# A nanobody against a cyclodipeptide synthase

The starting design was a 114-residue nanobody that set its three binding loops against a mostly helical face of a cyclodipeptide synthase from Streptomycetaceae.

Target sequence: MSRVRNSAPPLAGVDDPPGDAAPDTPGASGFRVEGLDLHDPRLAERYGTLVLGLSPFNSFYSTQTVTDLCQSAAASFSDVHVVLPGAPESALRYISAGKTPRHAVQRSKRVIHTMRNVARRTLADCGVPDTDERVHVMTRFASHPRYQKSRARIENAYRTQAPMREAVHAMTRTALATSTDSEPSPAQIEINTRYIFAEAPLLLDAAGMLARPSALFVYHRRVPVYDVVAAGRIPGLAVGAGHALSVLTDERNDRGDDDSR

Starting nanobody: QVQLVESGGGLVQAGGSLRLSCAASGSTWLFVMEGWYRQAPGKQRELVAAIYFGIFLEYADSVKGRFTLSRDNAKNTVYLQMNSLKPEDTAVYYCNVSEIRDYWGQGTQVTVSS

Predicted structure:
Amino acid sequence: MSRVRNSAPPLAGVDDPPGDAAPDTPGASGFRVEGLDLHDPRLAERYGTLVLGLSPFNSFYSTQTVTDLCQSAAASFSDVHVVLPGAPESALRYISAGKTPRHAVQRSKRVIHTMRNVARRTLADCGVPDTDERVHVMTRFASHPRYQKSRARIENAYRTQAPMREAVHAMTRTALATSTDSEPSPAQIEINTRYIFAEAPLLLDAAGMLARPSALFVYHRRVPVYDVVAAGRIPGLAVGAGHALSVLTDERNDRGDDDSR
Amino acid sequence: QVQLVESGGGLVQAGGSLRLSCAASGSTWLFVMEGWYRQAPGKQRELVAAIYFGIFLEYADSVKGRFTLSRDNAKNTVYLQMNSLKPEDTAVYYCNVSEIRDYWGQGTQVTVSS
């Protein structure tokens, strides 16, 4: 960033002091959450911690989008975390495209590790410390007592409560519609439902899993399991204290011709 | 951390049967792969049988029709039923499970006498 020392006196309208005109902080990020741009300081004041939920198998999370998102998050929050799936749905897509199960699993692991490395390097380049402790694959939490308790309650609610079953099935249909060109088999539905159970504890309570007083979890799509629990429709489950999940929207292209900001 | 407990190895005459088991203790996690590898002295470790996502089975050609892999979801345990055992099945058998990381058992000896 350049500071030009200006010895000439300013003129009216053109003469505004240079120090007023060029902050070092970027303007709008183009990513929006809760009606605010991600750079809006009110988000960090309210939540304190940002958690980026990434999906390596959804075209929304291209390498460039992950890079831009991590940069914007680091500019706005002092405490940033990234969460990636542990067991990827895309292995089913590769099996459907003719890969052996072994090759499909290997390919999916490679894709997850690649995105993890992009997030880690981007955050480190932005000066975020300890990126190994901030970029998580969900399997990291598998032995965590809080995670295990939450997962057991979620699975029980699925077995016993229709609104939870409906929410899980809605997420399953959405995930499979984006993962395959053909109608999903009963096996694909079963497997994807099990992956939703694996992810749901973090979708409902990343703040608690990360031992933070508050956290905003962002994801590009509505999460029906979060919505029904947050609405109080699932007795025995609640969203974690200080935790919220909100839809992240990408408005970077929508703002390219508007200079009236 | 995932811990694997293997059991069921031993000495058996050719044509006999053994059943290996591998329990993942304390884990509620969903593995994408669970299976068995084996290694005979002086040879490379080779896949024997695997189940992916609890559904898709893979067997080495040398064991097809003789070995059956199965899973008890309630116990988080994988079994390898080995029938019609041959001396060439003699090896150390290793349980292997995977999510993003691979986890290996300590190995159990299977010895098939002629």

Every structure and binding outcome here came from prediction, not measurement. Residues are numbered sequentially along each chain, not by an antibody scheme, and all mutations were in the binder.

In CDR1, Trp29 lay against target Ala142, Tyr147 and Ala198. The aromatic residues of CDR2 covered a hydrophobic patch that included target Leu92, Ile95, Pro101 and Val105. CDR3 placed Ile100 beside target Ile112 and paired Asp102 with target Lys109. Each candidate was made from, and compared with, the best design so far, called the parent.

## Contacts across the three loops

The first candidate was Val32Ile + Phe56Leu + Glu58Trp + Ser98Ile. Val32 had touched target Ala87 and Val105, and Phe56 target Ile95 and Pro101. Glu58 had formed a salt bridge with target Arg102, and Ser98 a hydrogen bond with target Lys109. This variant lost a great deal of predicted affinity. It could not be placed reliably on the target, so no contacts explained the loss.

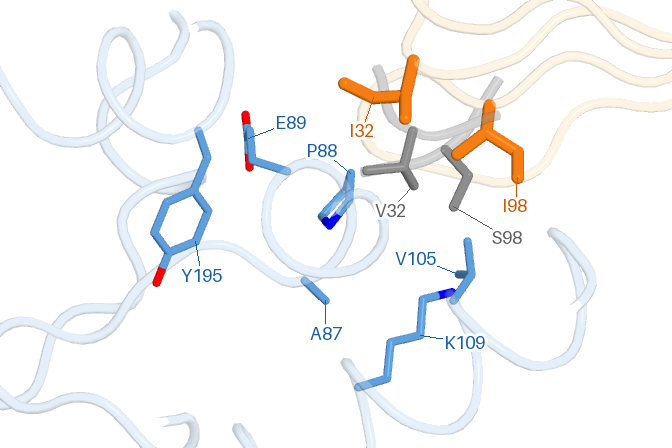
Val32Ile and Ser98Ile near target Ala87, Val105 and Lys109, with old side chains gray, new ones orange and target residues blue. Only one of the repeated predictions is pictured each time, with dashes for its possible hydrogen bonds; the discussion ignores those that don't recur across predictions.

Trp29Gln + Ile100Glu replaced the ring beside target Tyr147 and the isoleucine touching target Gly86, Ile112, His113 and Val137. The binder's modelled hold was weaker. Gln29 found no lasting partner, while Glu100 kept target Val137 and hydrogen-bonded to target Thr139. A carboxylate probably suited this largely nonpolar site poorly, though either mutation could have contributed.

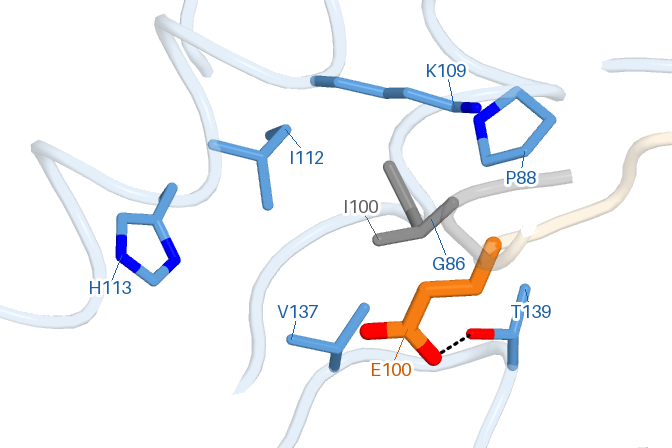
Ile100Glu among target Ile112, His113, Val137 and Thr139.

Phe53Ala + Ile100Leu changed the same isoleucine and removed a ring that had touched target Ala91, Leu92, Ile95, Val105, Ile191 and Tyr195. Its predicted effect was to improve binding, and it became the parent. The binder shifted: Ala53 touched target Leu92, Leu100 touched target Ile112, and Trp29 left its earlier partners. Removing the ring may have let the loops settle differently, but the sparser contacts did not explain the gain.

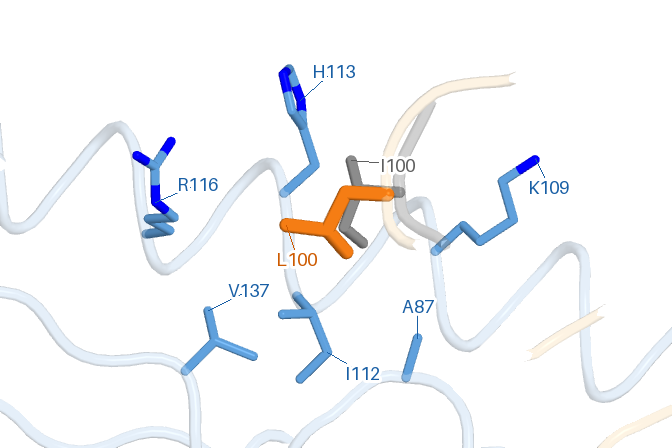
Ile100Leu near target Lys109, Ile112 and His113, with the old binder laid onto the new pose.

## CDR1 and CDR2 against the helices

Next came Phe31Asp + Met33Phe + Tyr52Leu + Ile55Arg. Phe31 and Met33 had only grazed target Pro88 and Val105, respectively. Tyr52 had rested on target Pro101, Arg102 and Val105, and Ile55 on target Arg194. Together the mutations yielded a tighter predicted binder and were carried forward.

The pose moved again. Asp31 formed salt bridges with target Arg151 and Arg194, despite the like charge of target Glu89 nearby, and Arg55 paired with target Glu190. Phe33 covered target Pro101, Arg102 and Val105, while Leu52 reached target Leu92 and Ile95. Charge pairing and a better hydrophobic fit probably both helped, although no mutation was tested alone.

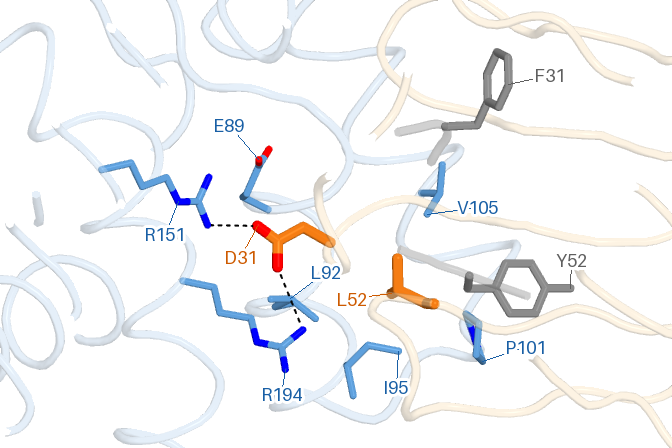
Tyr52Leu and Phe31Asp with target Glu89, Leu92, Ile95, Arg151 and Arg194.

Phe56Val + Glu58Tyr altered the end of CDR2. Phe56 had lain against target Leu92, Ile95 and Ile191, while Glu58 had touched target Thr100 and Pro101 and hydrogen-bonded to the backbone of target Arg102. According to the structural model, the pair sharply decreased binding. No dependable pose emerged, but valine may have been too small to replace the ring, and tyrosine unable to keep the hydrogen bond.

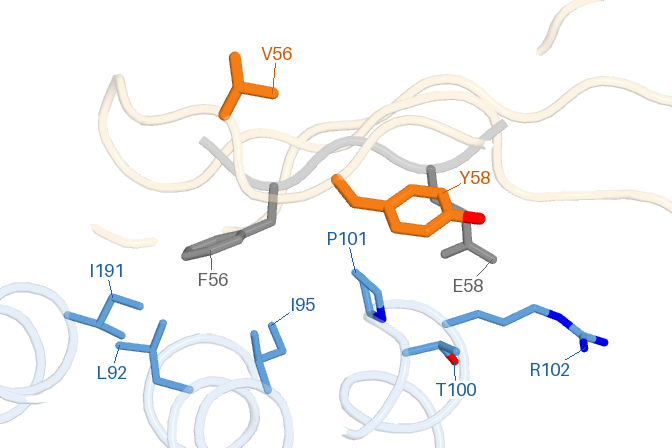
Phe56Val and Glu58Tyr beside target Leu92, Ile95, Pro101, Arg102 and Ile191.

Asp31Ser + Val32Asn replaced the aspartate bridging target Arg151 and Arg194 and the valine resting on target Pro88. As a result, predicted affinity decreased. Ser31 hydrogen-bonded to target Glu89, Asn32 hardly reached target Pro88, and Arg55 parted from target Glu190. A neutral hydrogen bond was apparently a poor exchange for the salt bridges.

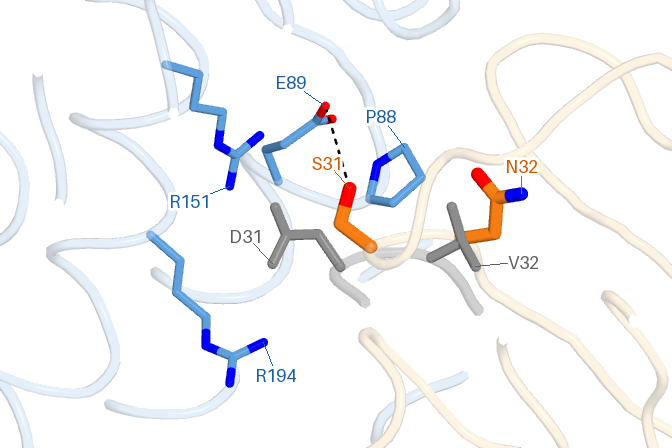
Asp31Ser and Val32Asn near target Pro88, Glu89, Arg151 and Arg194.

## Around target Pro101 and Val105

Phe33Leu + Leu100Val trimmed the ring on target Pro101, Arg102 and Val105 and the leucine that by then touched target Ile112, His113 and Val137. The variant lost much of its computed affinity. Leu33 no longer reached target Arg102, and Val100 kept only target Val137, giving up a backbone hydrogen bond to target His113. Both smaller side chains seemed to underfill their sites.

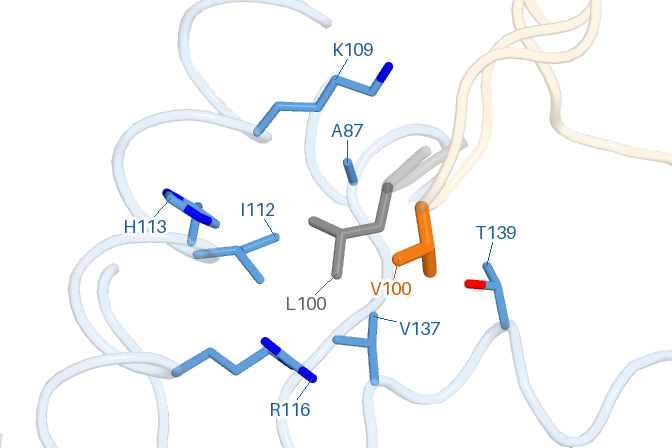
Leu100Val among target Ile112, His113 and Val137.

Asp31Leu + Phe33Met exchanged that same ring, along with the partner of target Arg151 and Arg194. In this candidate the binder's predicted hold was far weaker. Met33 still touched target Pro101, Arg102 and Val105, whereas Leu31 merely leaned on target Glu89. The missing salt bridges were the likelier cause, though flexible methionine may also have fitted less well than a ring.

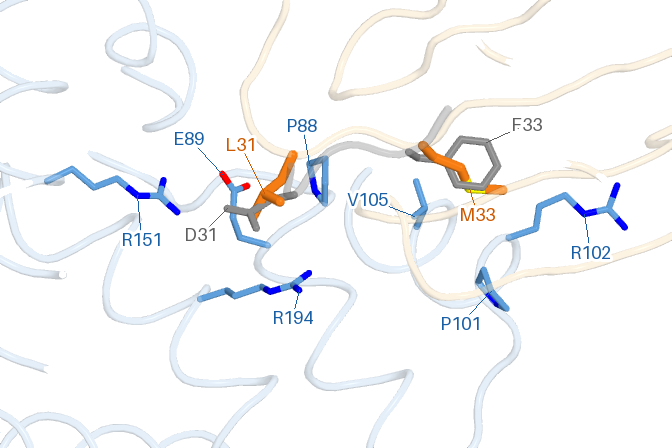
Asp31Leu and Phe33Met with target Glu89, Pro101, Val105, Arg151 and Arg194.

Leu52Phe + Phe56Gln changed two residues that shared target Leu92 and Ile95, with Leu52 also touching target Pro101 and Val105. The effect on modelled binding was a large reduction. The binder's position became uncertain, so any reason was tentative: a ring at 52 may have crowded the patch, and glutamine offered it little nonpolar surface.

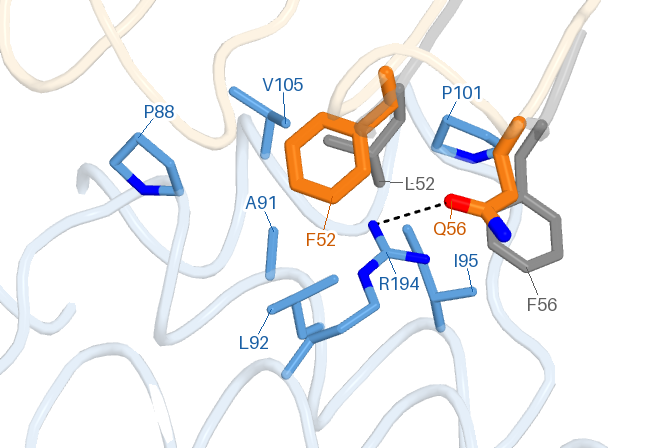
Leu52Phe and Phe56Gln by target Leu92, Ile95, Pro101 and Val105.

## CDR1 and the partners of target Lys109

In Leu30Ile + Val32Ser, the old leucine had had no settled partner and the valine had touched target Pro88. Applied to the parent, the pair yielded a tighter binder in the model and was kept. Ile30 met target Arg151, while Ser32 only brushed target Pro88. Nearby, Ser27 gained target Ser143, and Trp29 gained target Pro88 and a hydrogen bond to target Glu89. The benefit may have come from better seating of CDR1 as a whole.

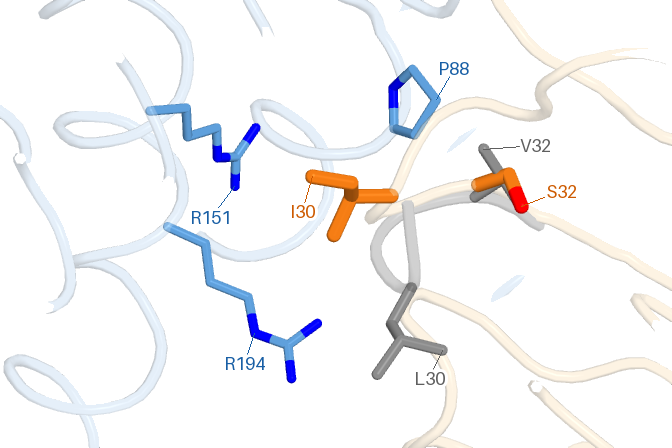
Leu30Ile and Val32Ser near target Pro88, Arg151 and Arg194.

Ser27Thr + Asp102Pro changed the serine on target Ser143 and the aspartate paired with target Lys109. According to the model, binding decreased greatly. Thr27 scarcely met target Ser143, Pro102 made no stable contact, and Trp29 lost target Pro88 and Glu89. Proline removed a salt bridge and may also have distorted CDR3, although its effect could not be separated from the disturbance in CDR1.

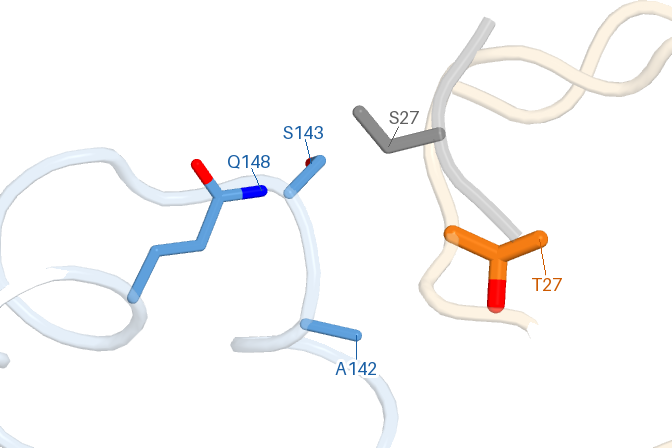
Ser27Thr beside target Ala142, Ser143 and Gln148.

Asp31Glu + Ser98Ala lengthened the acid paired with target Arg151 and Arg194 and removed the hydroxyl of the serine bonded to target Lys109. Predicted affinity roughly held, and the parent was retained. Glu31 kept the salt bridge to target Arg151 and still touched target Arg194, while Ala98 lost the hydrogen bond. This suggested that charge mattered more than length at position 31, and that the bond from Ser98 was dispensable.

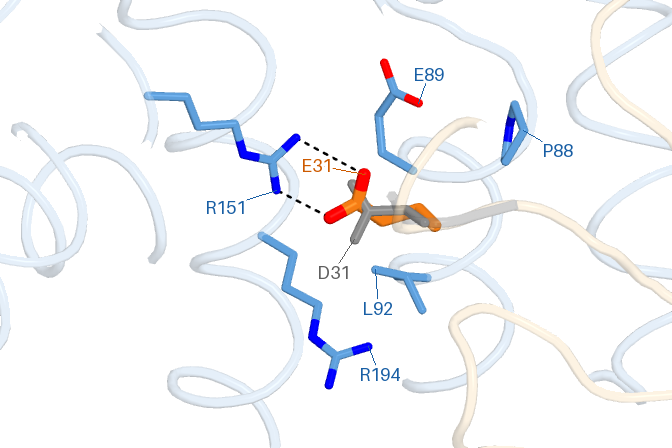
Asp31Glu with target Glu89, Arg151 and Arg194.

## The nonpolar sites under CDR2 and CDR3

Ser27Asn + Ile30Leu + Leu52Asp + Phe56Leu spanned two loops. Ser27 had touched target Ser143, Ile30 target Arg151, and Leu52 and Phe56 the patch around target Leu92 and Ile95. The combination yielded a far looser predicted binder, with no well-defined pose. Burying aspartate against nonpolar side chains is costly, which made Leu52Asp a plausible but unproven cause.

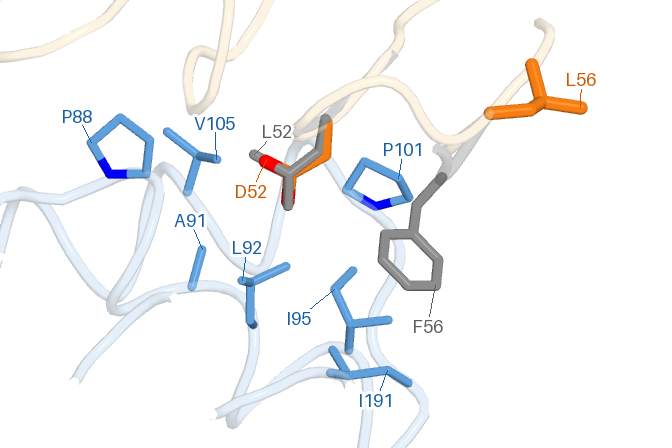
Leu52Asp and Phe56Leu near target Leu92, Ile95 and Ile191, with the variant laid onto the parent's pose.

Glu58Asn + Leu100Thr shortened the glutamate bonded to the backbone of target Arg102 and the leucine lying on target Lys109, Ile112 and His113. The binder's computed hold was much weaker. Its placement was too uncertain to read contacts from, but the shorter side chains may have fallen short of both sites.

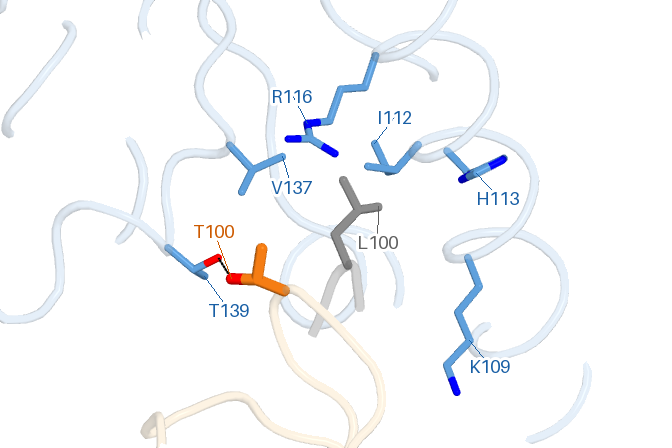
Leu100Thr among target Lys109, Ile112 and His113.

## Target Ser143 and the surrounding surface

Ser27Gln + Trp29Phe replaced the serine on target Ser143 and a tryptophan spread across target Pro88, Glu89, Met138, Thr139, Ala142, Tyr147 and Ala198. It did essentially nothing to predicted binding, and the parent stayed. Phe29 made no persistent contact and Gln27 only skimmed the target, but binder Thr28 gained target Ala142 and a backbone hydrogen bond to target Ser143. That rearrangement may have compensated for the tryptophan.

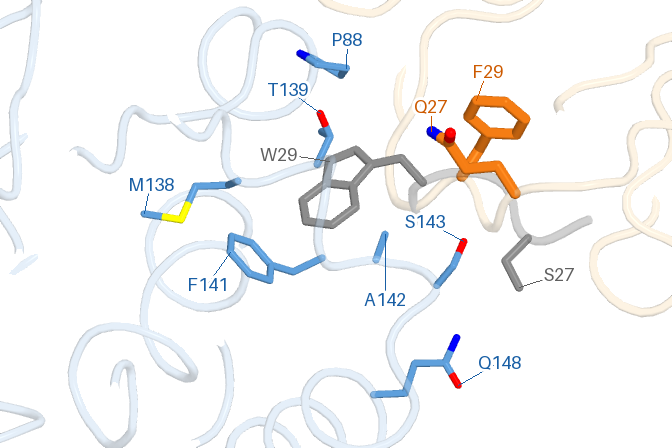
Trp29Phe and Ser27Gln by target Pro88, Thr139, Ala142 and Ser143.

Asp31Phe + Phe56Leu exchanged the acid facing target Arg151 and Arg194 and the ring on target Leu92, Ile95 and Ile191. As a result, expected affinity fell steeply. Phe31 touched target Glu89 and Ala198 but could form no salt bridge, and Leu56 no longer reached target Leu92. Lost charge pairing and thinner hydrophobic cover probably both contributed.

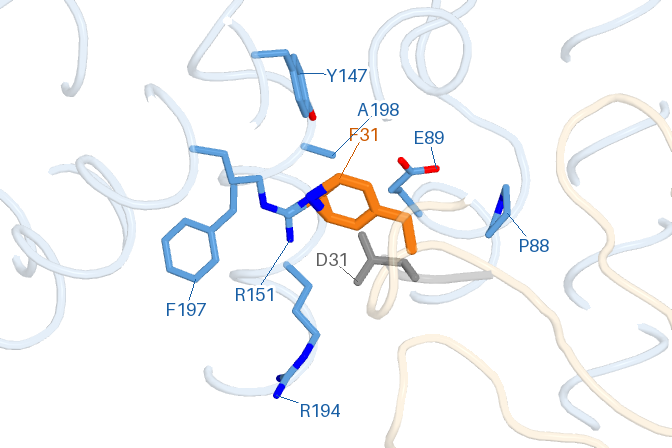
Asp31Phe with target Glu89, Arg151, Arg194 and Ala198.

Ser27Val + Leu100Lys changed the residues resting on target Ser143 and on target Lys109, Ile112 and His113, respectively. According to the structural model, binding decreased markedly. No trustworthy pose was found, but lysine would have brought a positive charge into a mostly nonpolar site beside target Lys109, a likely mismatch.

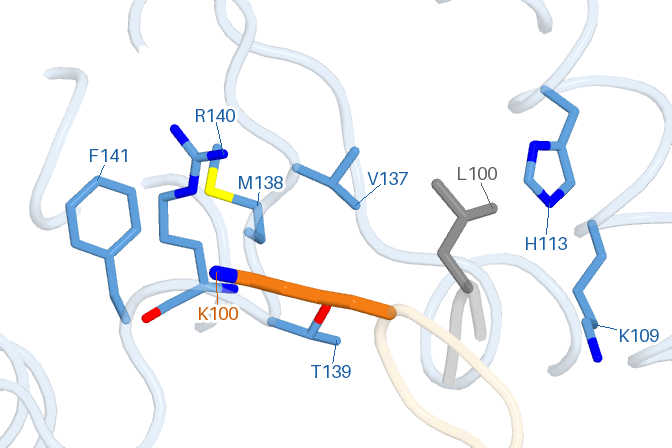
Leu100Lys near target Lys109, His113 and Val137, with the variant laid onto the parent's pose.

## The whole interface

The best design carried Leu30Ile + Phe31Asp + Val32Ser + Met33Phe + Tyr52Leu + Phe53Ala + Ile55Arg + Ile100Leu. It was predicted to bind far better than the start, and its interface was modelled with confidence.

Final nanobody: QVQLVESGGGLVQAGGSLRLSCAASGSTWIDSFEGWYRQAPGKQRELVAAILAGRFLEYADSVKGRFTLSRDNAKNTVYLQMNSLKPEDTAVYYCNVSELRDYWGQGTQVTVSS

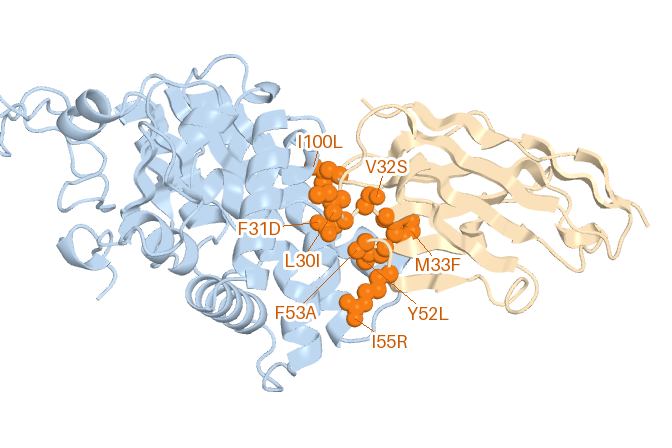
The final complex, with the target pale blue, the binder pale orange and side chains that differ from the start as orange spheres.

Because mutations always came in groups, the preferences at single positions remained inferences. The predictions favored a hydrophobic center: Phe33 over target Pro101, Arg102 and Val105, with Leu52 and Phe56 on target Leu92 and Ile95 and a small Ala53 alongside. In CDR3 they favored Leu100 against target Ile112 and His113.

Around those sites they favored complementary polar groups: aspartate or glutamate at binder position 31 facing target Arg151 and Arg194, Arg55 by target Glu190, Glu58 at the backbone of target Arg102, and Asp102 by target Lys109. Ile30 with Ser32 appeared to seat CDR1 well, while Trp29 and Ser98 tolerated conservative replacement.

The changes to avoid, by the same predictions, were removing the negative charge at binder position 31, giving up the rings at 33 or 56, putting a ring or charge at 52, replacing Glu58 or Asp102, and placing a shorter, polar or charged side chain at 100.